User: How can an antibody grip a surface where acidic and basic side chains lie beside exposed hydrophobic ones, across helices and strands? That is the problem posed by a site on this TusA family sulfurtransferase from Spirochaetales.

Target: MKRIDTSGLSCPEPVIMTKKAVKGLDGGIEVVVDNVASRENVTRFLEATGFTVERIEEGKGWLLKASRS

Starting antibody Fv: VH: QVQLVQSGAEVKKPGSSVKVSCKASGGTYSNPIIGWVRQAPGQGLEWVGSVLILYGVPNYARKFQGRVTITADKSSNIAYMELTSLRFEDTAVYYCARLEPSYSSSYYSFRGYLADVWGQGTTVTVSS VL: QSALTQPPSASGSPGQSVTISCTGTYNDIGKYNFVSWYQQHAGKVPKLMIFEVSKRPSGVPDRFSGSKSGNTASLTVSGLQAEDEADYYCSSSLGGGIYVVFGGGTKLTVL

Model: Burying charged groups costs hydration, so a binder generally has to supply polar partners while covering the nonpolar surface. Every structure and outcome here comes from a prediction model, and none from experiment. Numbering is sequential along each chain, with no antibody scheme. Binder residues are marked heavy or light, and the parent is the best design so far.

User: What do heavy Y55M and Y113F do in the first round?

Model: The starting design has no reliable pose, so neither tyrosine has assignable contacts. Predicted binding is weaker, and the start remains the parent. The variant's placement is also uncertain, so contacts offer no explanation.

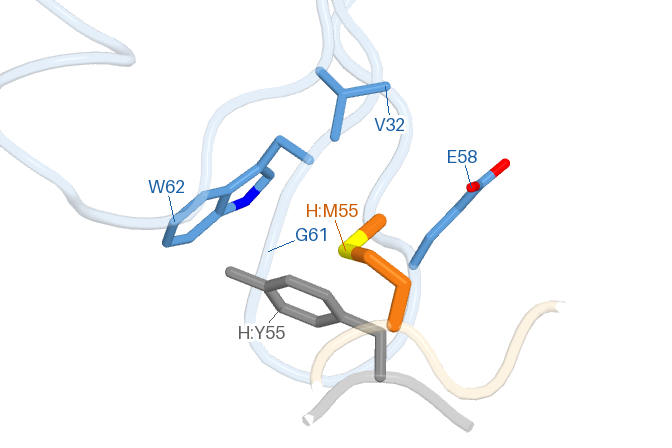
Heavy Y55M is shown near target V32, E58, G61 and W62, with the old binder overlaid on the new pose (old side chain gray, new orange, target blue). In every panel, a dashed line is a polar contact in that particular model; the text counts only contacts that most of the models share.

User: What about heavy S109G with light I98A?

Model: Again, the old contacts are unknown. The pair is predicted to improve binding and becomes the parent. A defined pose appears: heavy G109 in CDR-H3 hydrogen-bonds backbone to backbone with target R55, while light A98 in CDR-L3 rests against target E47. Smaller residues may let the loops approach closely, though neither substitution is isolated.

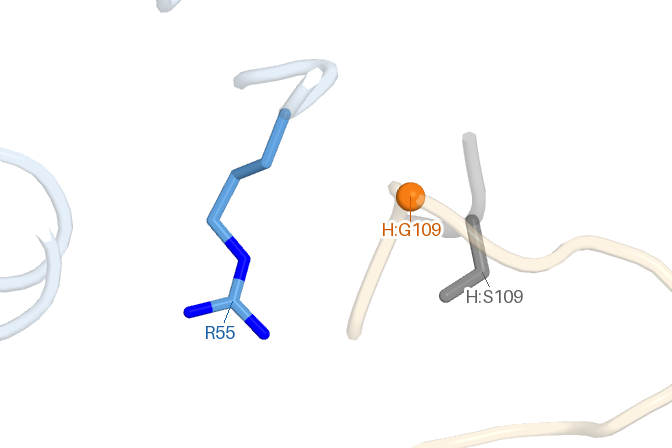
Heavy S109G is shown with target R55.

User: And heavy P32G with light A98Q?

Model: Heavy P32 in CDR-H1 has no lasting target contact, and light A98 touches target E47. The variant is much less likely to bind, by the model, and has no settled pose. Glycine may loosen its loop, or glutamine may crowd the target helix.

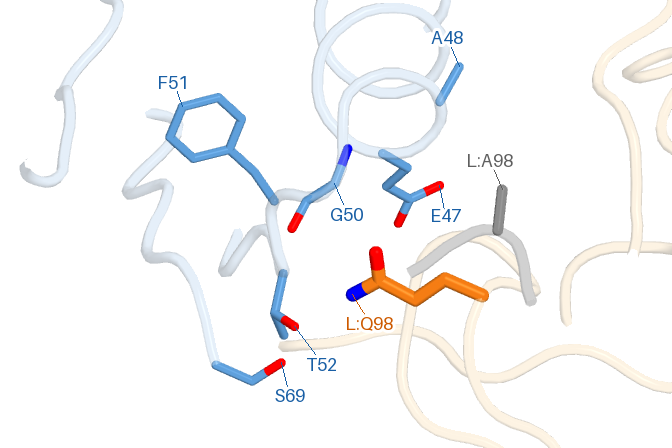
Light A98Q is shown with target E47, A48, G50 and F51.

User: How do heavy I33L and R111W fare?

Model: Heavy I33 lies against target R44 and A48, while heavy R111 forms salt bridges with target E40 and E47. The pair is computed to be strongly unfavorable, leaving no dependable pose. Tryptophan cannot replace that charge pairing, a plausible cause, although leucine's different branching could also matter.

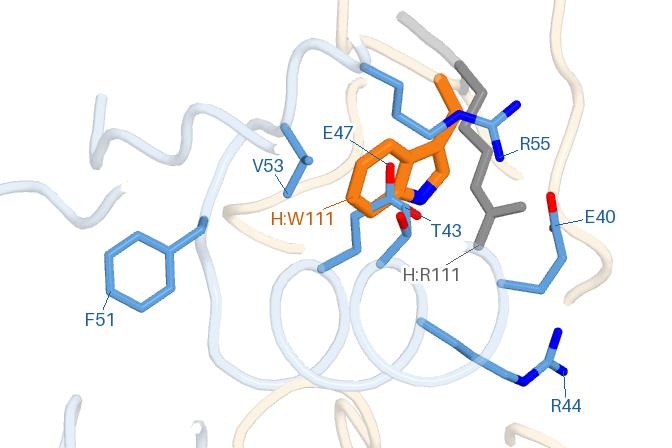
Heavy R111W is overlaid on the parent's pose near target E40, T43, R44 and E47.

User: What happens with light G97W and A98M?

Model: Light G97 grazes target F51, and light A98 sits against target E47. Predicted binding is far weaker. The model cannot place this variant confidently, perhaps because CDR-L3 lacks room for the added bulk.

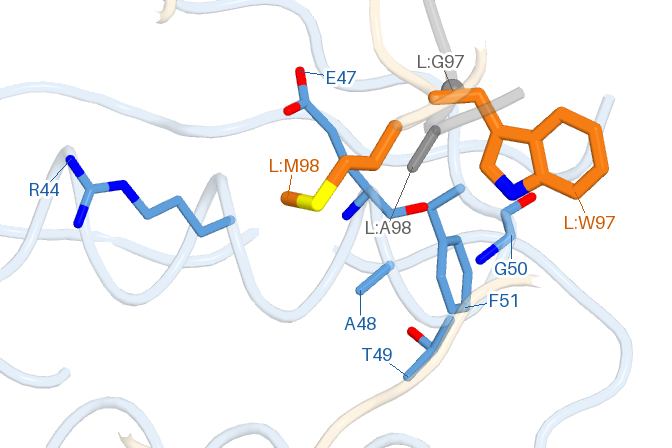
Light A98M and G97W are shown near target E47, A48 and F51.

User: Next, heavy G109S and R111Y?

Model: Heavy G109 bonds to the backbone of target R55, and heavy R111 pairs with target E40 and E47. These substitutions are predicted to impair binding, and the pose becomes uncertain. Restoring serine may hinder the backbone approach, while tyrosine removes the positive charge.

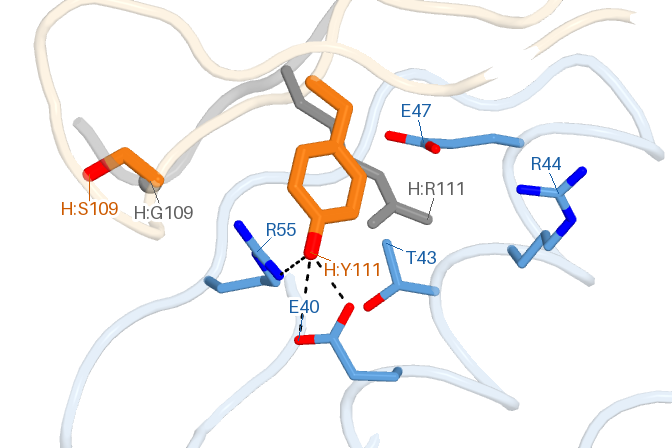
Heavy R111Y and G109S are shown with target E40, E47 and R55.

User: What of heavy Y113G with light G97L?

Model: Heavy Y113 presses against target E47 and hydrogen-bonds to it, while light G97 brushes target F51. The variant is predicted to bind much more weakly, with no clear pose. Losing the tyrosine's ring and hydroxyl could be responsible, as could crowding by leucine.

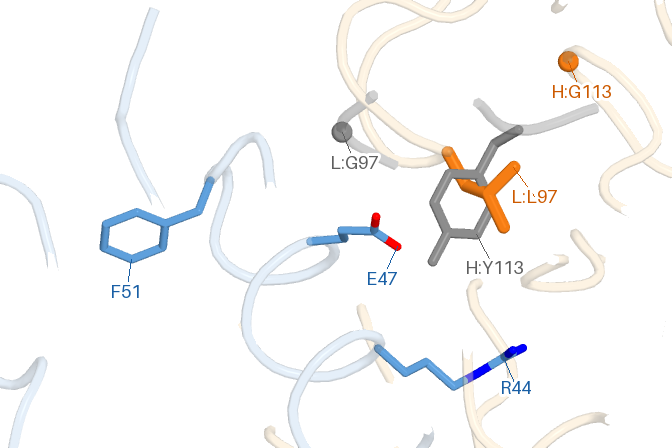
Light G97L and heavy Y113G are overlaid on the parent's pose near target R44, E47 and F51.

User: And heavy V57S with Y108S?

Model: Heavy V57 in CDR-H2 lies on target F45 and T49, whereas heavy Y108 has no consistent partner. Predicted binding is stronger, and both substitutions carry forward. Heavy S57 only skims target F45, A48 and T49, and heavy S108 skims target R55 and E57. Such faint contacts do not explain the gain.

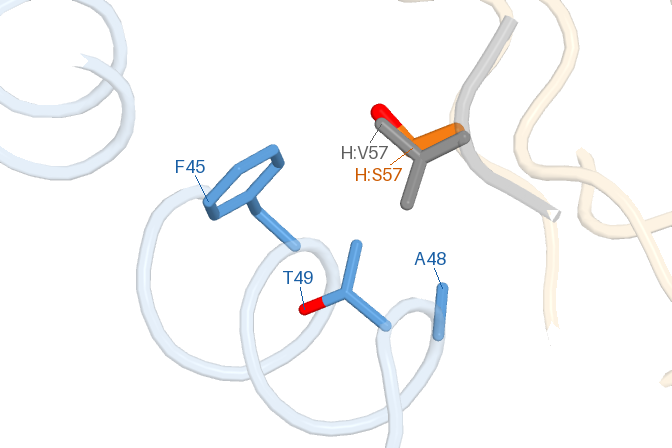
Heavy V57S is shown with target F45, A48 and T49.

User: What follows from heavy Y55S and F110R?

Model: Heavy Y55 touches target V15, and heavy F110 lies along the target strand at T52, V53 and E54. The round is computed to be highly unfavorable, and no trustworthy pose remains. Exchanging both aromatic rings for polar groups probably sacrifices useful packing.

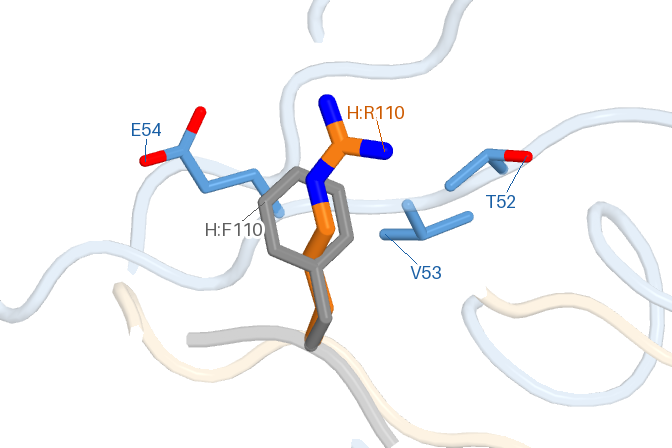
Heavy F110R is shown with target T52, V53 and E54.

User: How about heavy Y107S with R111Y?

Model: Heavy Y107 leans on target R39, and heavy R111 bridges target E40 and E47. By the model, this variant is far less likely to bind. Its placement is unresolved, but the missing charge is again a suspect, alongside lost packing against target R39.

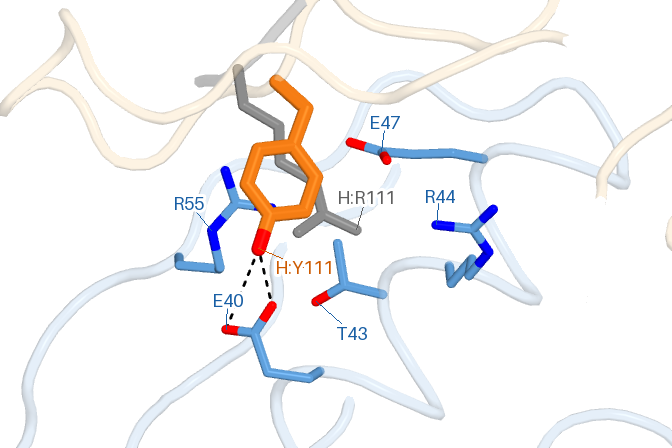
Heavy R111Y is shown with target E40, T43, R44 and E47.

User: And heavy Y107L with light G96Y?

Model: Heavy Y107 contacts target R39, while light G96 just reaches target E47, F51 and T52. The pair is predicted to impair binding severely. Heavy L107 only grazes target R39, R55 and W62, and light Y96 settles against target S69. That new contact apparently cannot offset looser packing or the loss of a flexible glycine.

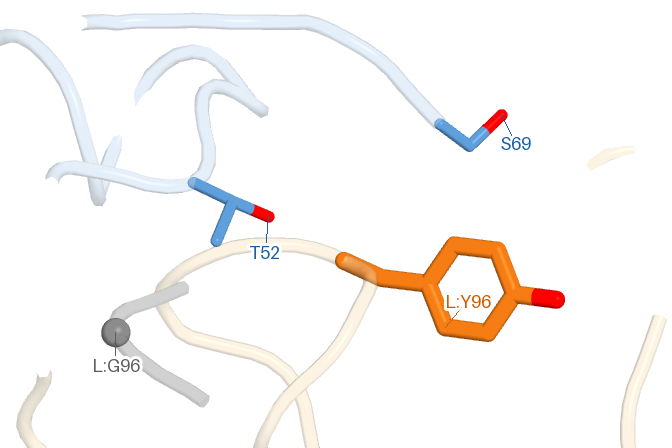
Light G96Y is shown near target T52 and S69, with the old binder overlaid on the new pose.

User: What do heavy S30P and S50P do?

Model: Heavy S30 makes no stable target contact, and heavy S50 lightly touches target A48. Predicted binding is much weaker, without a definite pose. Proline restricts the backbone and removes an amide hydrogen, so either substitution might distort the antibody itself.

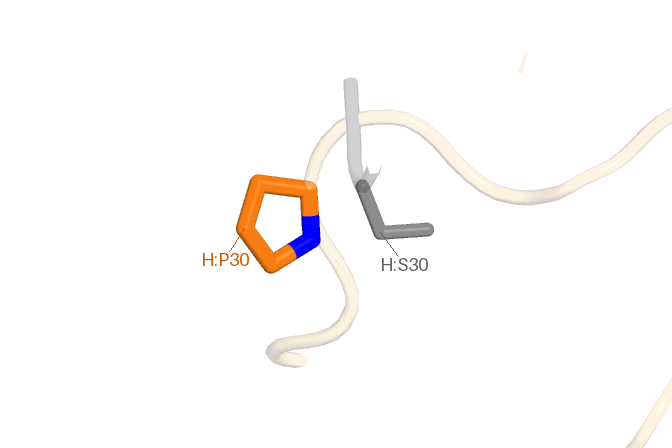
Heavy S30P is shown with no target residue close enough to draw.

User: Next, heavy Y55W with light N33D?

Model: Heavy Y55 rests on target V15, and light N33 in CDR-L1 has no regular target partner. This variant is predicted to bind more tightly and becomes the parent. Heavy W55 covers target P12, V15 and I16, with a backbone hydrogen bond to target K19, while light D33 still lacks a lasting contact. The larger ring probably buries more nonpolar surface, though the aspartate could contribute indirectly.

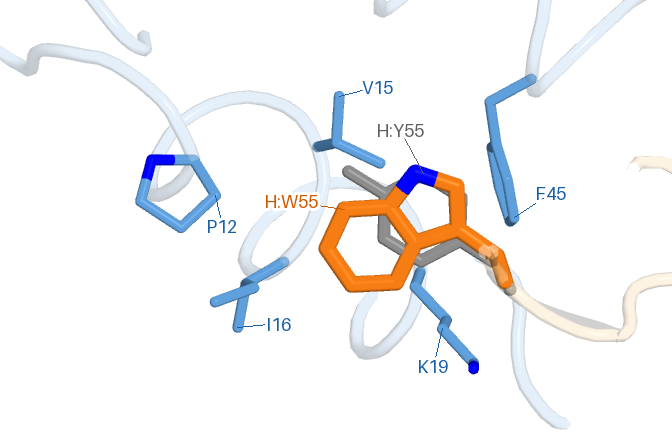
Heavy Y55W is shown with target P12, V15, I16, K19 and F45.

User: What about heavy S106R and Y113L?

Model: Heavy S106 brushes target R55, and heavy Y113 hydrogen-bonds to target E47. The combination is computed to be very unfavorable, and its pose is uncertain. Leucine's side chain cannot make that bond, and the new arginine may be repelled by target R55.

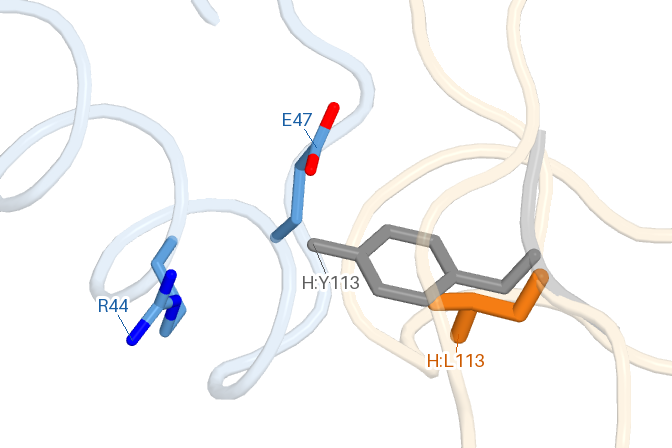
Heavy Y113L is overlaid on the parent's pose near target R44 and E47.

User: And heavy Y107G with light G97D?

Model: Heavy Y107 sits against target R39, while light G97 skims target E47, F51 and T52. Predicted binding is far weaker, with no reliable placement. Glycine gives up the ring's packing, and aspartate may bring an unwelcome negative charge near target E47.

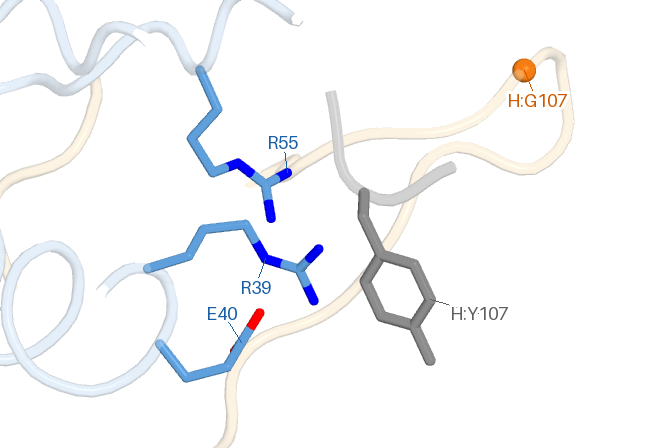
Heavy Y107G is overlaid on the parent's pose near target R39, E40 and R55.

User: How do heavy P58T and L114M fare?

Model: Heavy P58 grazes target A48 and T49, and heavy L114 has no persistent target contact. The pair is predicted to improve binding, and both are kept. Contacts at these positions stay the same, but elsewhere heavy S57 now packs against target A48, heavy N59 meets target G50, and heavy S108 gains a backbone hydrogen bond to target R55. This suggests that the loops settle differently.

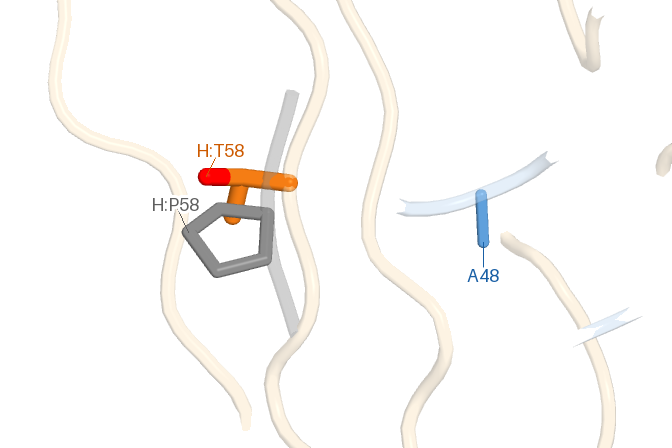
Heavy P58T is shown with target A48.

User: What happens with heavy L52T and G109L?

Model: Heavy L52 nestles against target R44, F45 and A48, and heavy G109 hydrogen-bonds through its backbone to target R55. The variant is predicted to bind much more weakly and has no convincing pose. Threonine may cover the helix poorly, or leucine may obstruct the backbone pairing.

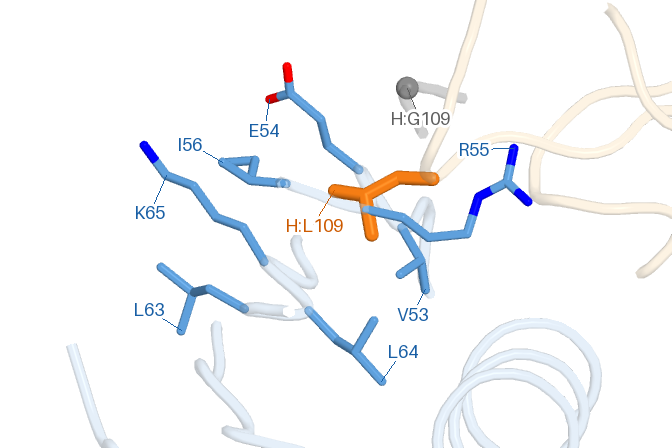
Heavy G109L is overlaid on the parent's pose near target V53, E54, R55 and I56.

User: Which design comes out best overall?

Model: It combines heavy Y55W, V57S, P58T, Y108S, S109G and L114M with light N33D and I98A. Its predicted binding is far stronger than the starting design's, and its interface is modelled confidently.

Final design: VH: QVQLVQSGAEVKKPGSSVKVSCKASGGTYSNPIIGWVRQAPGQGLEWVGSVLILWGSTNYARKFQGRVTITADKSSNIAYMELTSLRFEDTAVYYCARLEPSYSSSYSGFRGYMADVWGQGTTVTVSS VL: QSALTQPPSASGSPGQSVTISCTGTYNDIGKYDFVSWYQQHAGKVPKLMIFEVSKRPSGVPDRFSGSKSGNTASLTVSGLQAEDEADYYCSSSLGGGAYVVFGGGTKLTVL

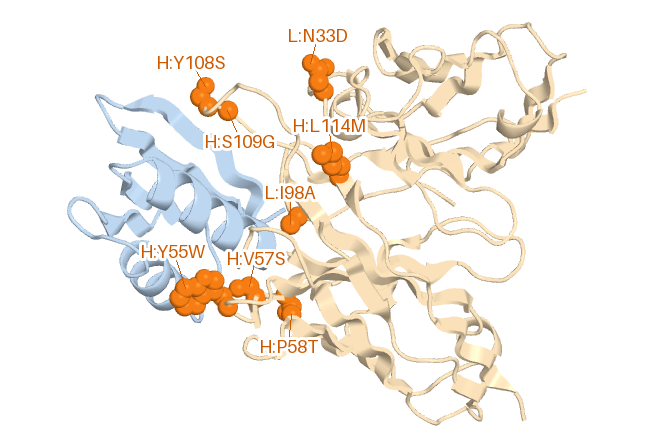
The final complex is shown with the target pale blue, the binder pale orange and side chains that differ from the start as orange spheres.

User: So what does this target want from a binder?

Model: On the helices, the predictions favor hydrophobic cover: heavy W55 over target P12, V15, I16 and F45, with heavy I33 and L52 against target R44 and A48. They also favor complementary polar groups, with heavy R111 pairing with target E40 and E47, heavy E100 with target R44, and heavy Y113 hydrogen-bonding to target E47.

Along the strand, the favored design uses small heavy S108 and G109 for backbone hydrogen bonds to target R55, flanked by aromatic heavy Y107 on target R39 and heavy F110 on target T52 to E54. Light positions 96 to 98 fare best small.

The predictions argue against removing that arginine or those rings, enlarging the small residues, or introducing prolines at heavy 30 and 50. Because substitutions come in pairs, each single-position preference remains an inference.